# Fitting a nanobody to a secretion sorting domain

The surface this nanobody covers is a patch of β-strands and an adjoining loop, with aromatic and aliphatic side chains lying beside two lysines. It belongs to a secretion system C-terminal sorting domain-containing protein from unclassified Bacteroidota.

Target: MTDPCFNYTGVEENVSGTEDFSIFPNPTNGIFLIKSNNGINEIKIYNVLGEKIYKIKDCKQMKSIEINLSYYPKGVYFVKINDNNKIYTQKILIK

Starting nanobody: EVQLVESGGGLVQAGGSLRLSCVASGIDISNNLLAWYRQPPGNERDWVATIQDSDTDYADSVKGRFTVSRDNAKNTLYLQMNSLEPEDTATYYCWDLNNDIWGQGTLVTVSS

In silico complex, binder last:
């Protein structure tokens, strides 16, 4: 599988002015979209034990990235993104 | 210097209660995803609870007995532990996922 940031320019969407960051769908089957108004530089994903299981760097400030964790165990995961100014986090559920 | 410092651990009888505190300095933990973990003596670290904004989640073993909360004005994360059992004996750690930092831990011992 290629790097999710490769050949993905992101979709410029008008996210509401009250949301800088979103992940959907949540719950998910393991495939979900991360959107950020300010762009995405780095993504880290942790399992419920606090272990980092997924990492992408140098996403070149893309505003939308699709993640596929369908091969990972079902359960709760924590997603962390960095847009070079701020860290965003969200709990997701893979069913 | 950025750090998380847990306190409030100690020796307590089964059925008792304790409140743990995790005070952050050098960072603002408002809006962060924060968690409590515990490591029983001689065992691996276990997840206990998570809080993000008003959204809380708990391990099954502590649901209904433990409550996670925070006071953003005091930059402090709390864990209220009720109906304590000997199996709750562990060193309790707080974790700030946004900054990926851990506290040094506070020991809780629950006696029969």

Numbering runs sequentially along each chain rather than by an antibody scheme. Nothing here is measured in a lab: every structure and outcome is a computer prediction.

The target's strands present Tyr46, Val76, Phe78, Lys80, Thr89, Gln90 and Lys91, and its loop presents Val48, Leu49 and Gly50. Initially, the nanobody's framework holds that loop while its CDR loops lie mainly across the strands. Each trial modifies the working design, meaning the best so far.

## Trial 1: N98A

The binder's Asn98, in CDR3, packs and hydrogen-bonds against target Thr89, and its backbone bonds to Lys80. The N98A variant's predicted interaction keeps the strength of the working design, which stays unchanged. Alanine retains only the backbone bond, while binder Leu33 picks up Lys91, so the amide seems dispensable.

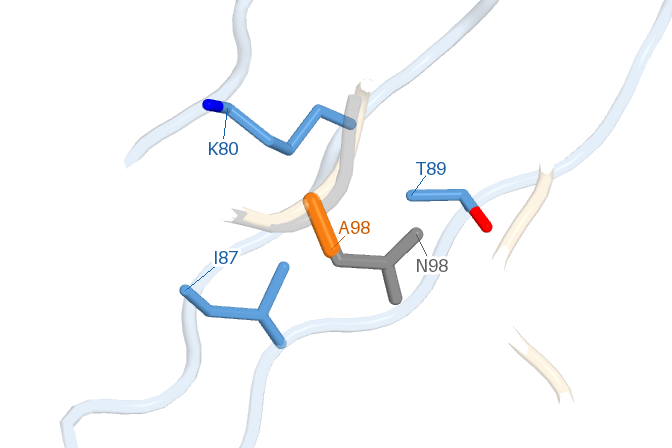
N98A near target Lys80 and Thr89, with the old side chain gray, the new one orange and target residues blue. These views use one predicted model apiece and draw its polar contacts as dashes; the text counts only contacts that most of the models share.

## Trial 2: L33I + N98I

Binder Leu33, in CDR1, rests on target Phe78 and Thr89; Asn98 meets Lys80 and Thr89. With isoleucine at both, predicted binding goes down, and the pair is dropped. No reliable pose emerges, and either replacement could be responsible.

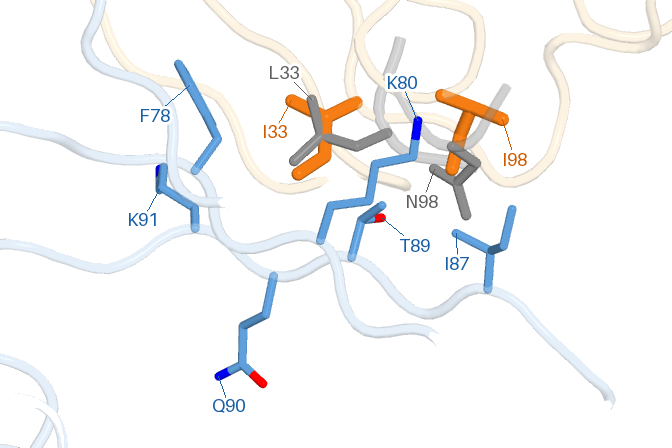
L33I and N98I near target Phe78, Lys80 and Thr89.

## Trial 3: N98Y

This time Asn98, the binder's link to target Lys80 and Thr89, changes alone. N98Y yields a looser predicted binder and is discarded. The docking is uncertain, but since alanine is tolerated, the ring's bulk is a likelier problem than the missing amide.

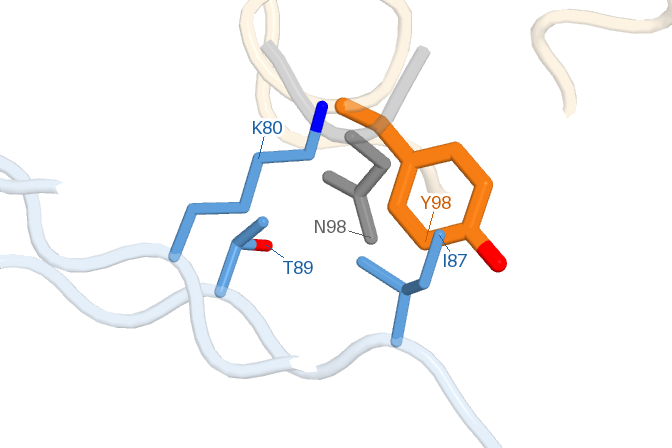
N98Y near target Lys80 and Thr89.

## Trial 4: L33M + D55S

Binder Leu33 touches target Phe78 and Thr89, and Asp55, in CDR2, forms a salt bridge with Lys91. The replacements may leave the binder equally potent, by prediction, and are not adopted. Met33 keeps leucine's partners and adds Gln90, while Ser55 makes no lasting contact. Binder Asp100 and Trp102 now reach target Tyr46 and Gly50, respectively, perhaps offsetting the lost bridge.

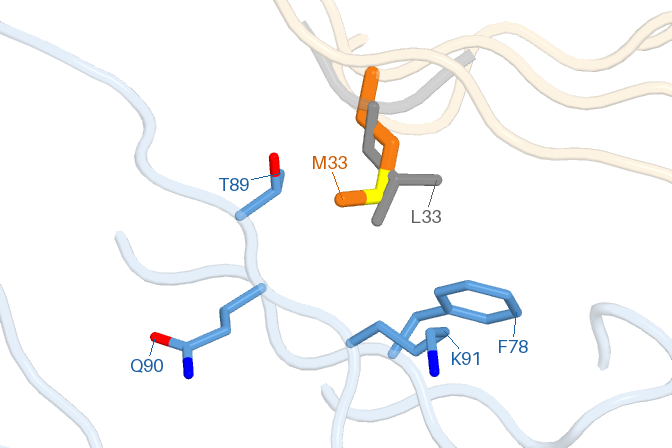
L33M near target Phe78, Thr89 and Gln90.

## Trial 5: L33P + D55S

Binder Leu33, against target Phe78 and Thr89, now becomes proline, and serine again replaces Lys91's partner Asp55. Relative to the working design, this makes a far poorer predicted binder, with no dependable pose, and it is rejected. Only position 33 differs from the previous trial, implicating proline, which lacks a backbone NH and may distort the chain.

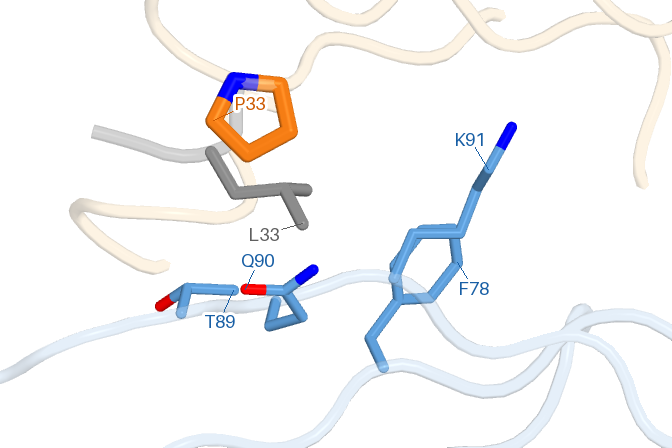
L33P near target Phe78 and Thr89.

## Trial 6: L33I

Binder Leu33, lying on target Phe78 and Thr89, alone becomes its isomer. The modelled interaction loses strength and has no clear pose, so leucine stays. This replacement could by itself explain trial 2. Isoleucine branches next to the backbone, where it may fit less easily than leucine or methionine.

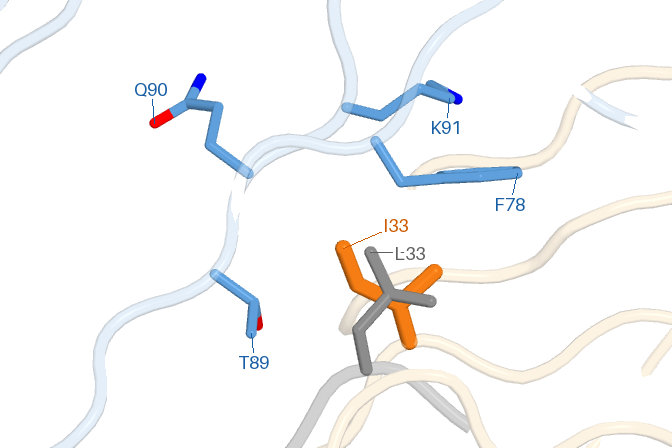
L33I near target Phe78 and Thr89.

## Trial 7: D53R

The binder's Asp53, in CDR2, has no consistent contact with the target. With D53R, predicted binding goes up, and arginine joins the working design. Arg53 makes no persistent contact either, so contacts do not explain the gain; longer-range effects of reversing the charge are one possibility.

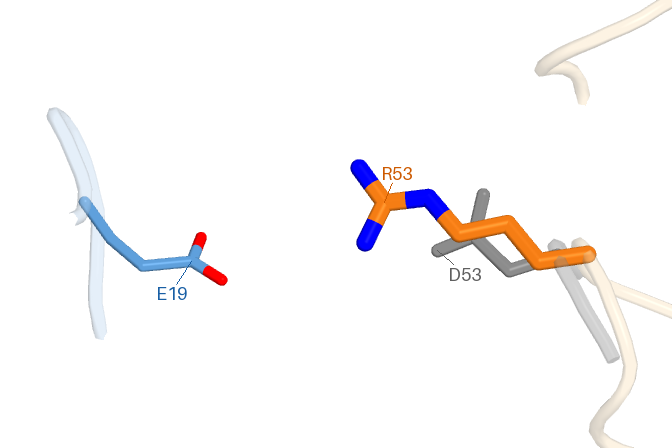
D53R with target Glu19.

## Trial 8: T56E + N98E

Binder Thr56, in CDR2, has no stable partner, while Asn98 engages target Lys80 and Thr89. Two glutamates here yield a looser binder in the prediction and are set aside. Glu98 preserves asparagine's contacts and Glu56 adds none, leaving the loss unexplained, though the extra negative charge may matter.

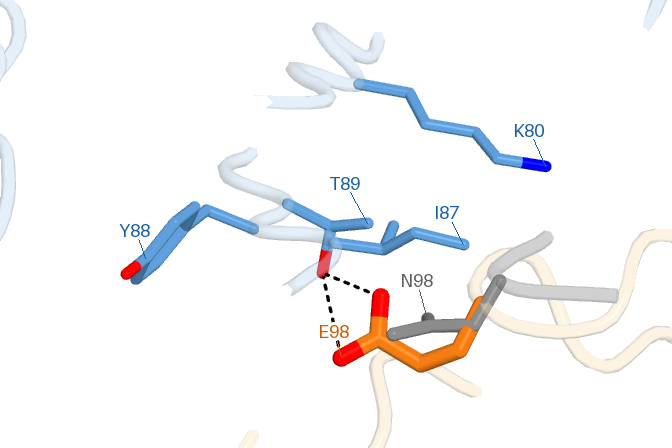
N98E near target Lys80, Tyr88 and Thr89.

## Trial 9: L34M + D57Y

Binder Leu34, in CDR1, does not regularly touch the target; Asp57, in CDR2, pairs with target Lys91. These replacements may render the binder far less potent, as modelled, and neither is kept. No trustworthy pose results. Losing the salt bridge or disturbing the nanobody's own packing could each contribute.

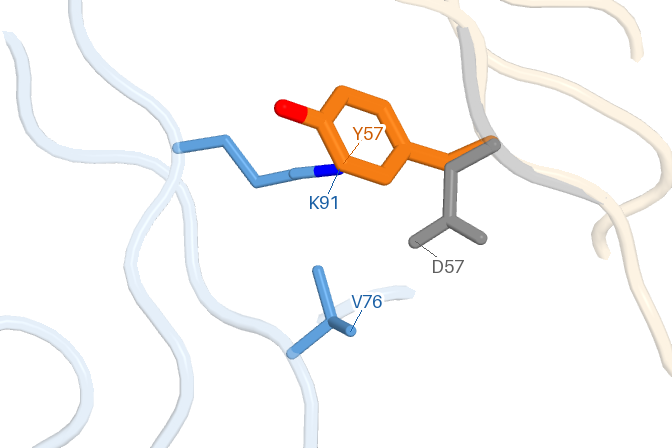
D57Y near target Val76 and Lys91, with the variant laid onto the earlier pose.

## Trial 10: Q52F + D57Y

Binder Gln52, in CDR2, hydrogen-bonds to the side chain and backbone of target Thr89, while Asp57 bridges to Lys91. The two rings make a better predicted binder, which becomes the working design.

The pose shifts. Phe52 lies against target Phe78, Thr89 and Lys91, and Tyr57 covers Val48, Val76 and Phe78. In the framework, Tyr37 trades its hold on target Val48 for a bond to Leu49's backbone, while Trp47 gains a bond to Val48's backbone and packing against Leu49. Binder Trp95 leaves target Tyr46.

Burying this nonpolar patch plausibly outweighs the lost polar bonds. Tyr57 also appears in trial 9, so its surroundings seem to matter, and neither ring can take sole credit.

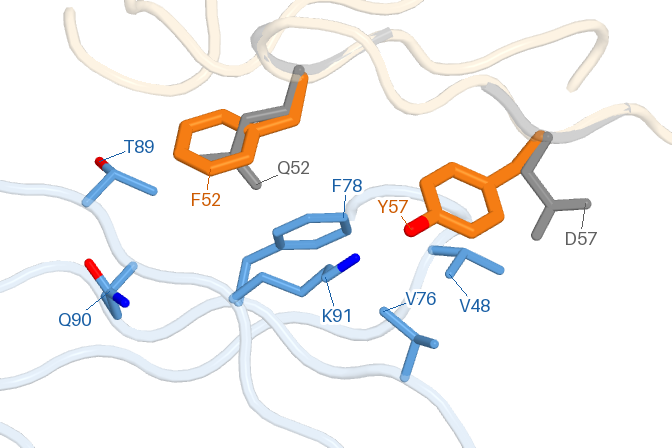
Q52F and D57Y near target Val48, Val76, Phe78, Thr89 and Lys91, with the old binder laid onto the new pose.

## Trial 11: Y57W + N98G

Binder Tyr57 covers target Val48, Val76 and Phe78; Asn98 bonds to Lys80 and Thr89. The variant's computed interaction loses strength, so the working design stands. Trp57 keeps tyrosine's partners and adds Lys91, but binder Asp55 stops packing there. Gly98 loses the Thr89 bond, and binder Leu97 loses its backbone bond to Lys80. Crowding by tryptophan or flexibility from glycine could be the cause.

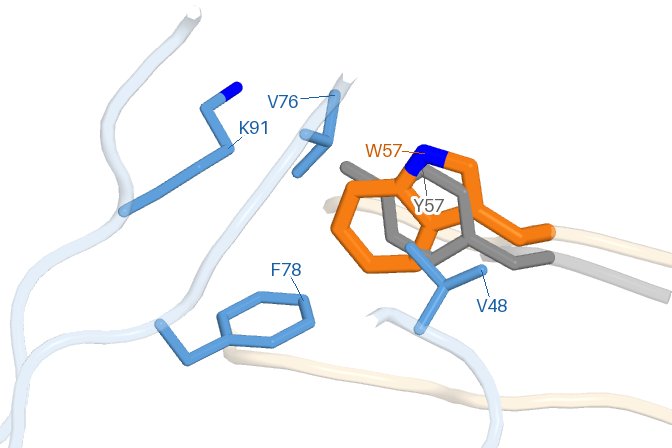
Y57W near target Val48, Val76, Phe78 and Lys91.

## Trial 12: L33R + Y57I

Binder Leu33 and Tyr57 both touch target Phe78, with tyrosine also spanning Val48 and Val76. With both replaced, predicted binding falls sharply, and the pair is abandoned. The pose is unresolved. Arginine may bring charge onto nonpolar surface and isoleucine may cover too little, but their effects cannot be separated.

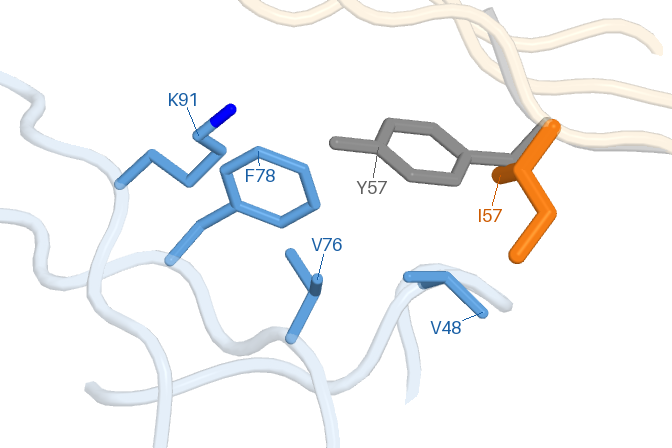
Y57I near target Val48, Val76 and Phe78, with the variant laid onto the earlier pose.

## Trial 13: L97K

The binder's Leu97, in CDR3, sits against target Tyr46 and Gly50, its backbone bonding to Lys80. L97K yields a much looser predicted binder without a convincing pose, so leucine remains. A long, positive side chain probably suits neither this snug packing nor the nearby target lysine.

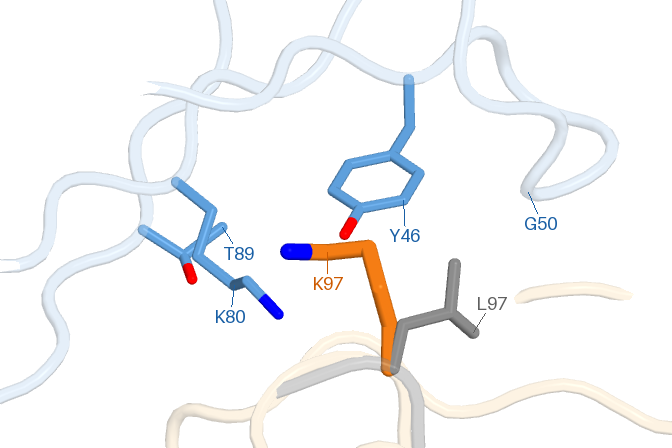
L97K near target Tyr46, Gly50 and Lys80, with the variant laid onto the earlier pose.

## Trial 14: Y57K

Lysine replaces binder Tyr57, the ring over target Val48, Val76 and Phe78. The prediction suggests a far less potent binder, and tyrosine is retained. No firm pose is found, but burying a charge against three hydrophobic side chains is likely costly.

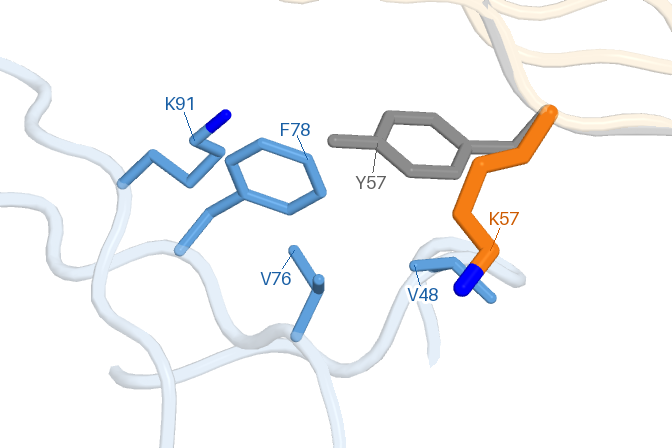
Y57K near target Val48, Val76 and Phe78, with the variant laid onto the earlier pose.

## Trial 15: L97V

Binder Leu97, which touches target Tyr46 and Gly50 and bonds to Lys80, is shortened by one carbon. L97V makes a far better predicted binder and enters the working design. Val97 keeps both packing partners but loses the backbone bond. With no new contact to explain the gain, a compact side chain may simply seat more comfortably.

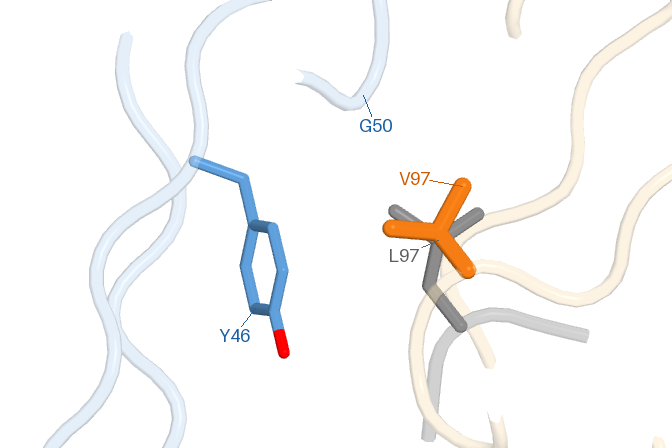
L97V near target Tyr46 and Gly50.

## Trial 16: D55V + V97M

Binder Asp55 packs and forms a salt bridge with target Lys91, while Val97 meets Tyr46 and Gly50. The variant's predicted interaction loses much of its strength, and it is not kept. Its placement is uncertain. Methionine may be too long, though removing the bridge could matter as much.

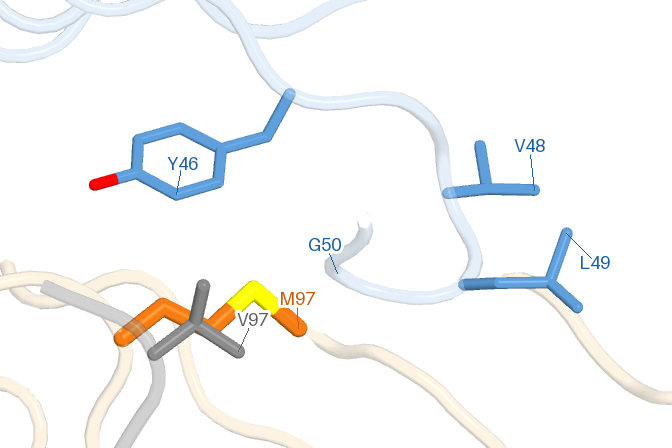
V97M near target Tyr46 and Gly50.

## The resulting design

The best design carries Q52F + D53R + D57Y + L97V and is predicted to bind far better than the starting nanobody, with a confidently modelled interface.

Final sequence: EVQLVESGGGLVQAGGSLRLSCVASGIDISNNLLAWYRQPPGNERDWVATIFRSDTYYADSVKGRFTVSRDNAKNTLYLQMNSLEPEDTATYYCWDVNNDIWGQGTLVTVSS

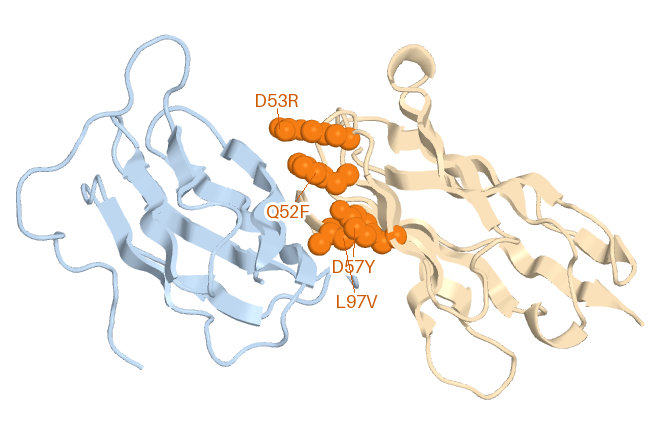
The final complex, with the target pale blue, the binder pale orange and changed side chains as orange spheres.

## What this target wants

The predictions favor nonpolar coverage around target Phe78. Binder Phe52 and Tyr57, introduced together, supply aromatic rings, and position 33 suits leucine, with methionine apparently tolerated. Against target Tyr46 and Gly50, they favor a compact hydrophobic valine at binder position 97. Binder Tyr37, Trp47, Thr50 and Trp95 hold the target's loop, though none is varied.

Polar contacts complete the interface. Binder Arg53 bonds to target Thr89's backbone in the final model, Asp55 pairs with Lys91, and Asn98 bonds to Lys80 and Thr89, although alanine serves equally at 98 in the starting design.

The predictions disfavor lysine at binder positions 57 and 97, isoleucine or proline at 33, and tyrosine at 98.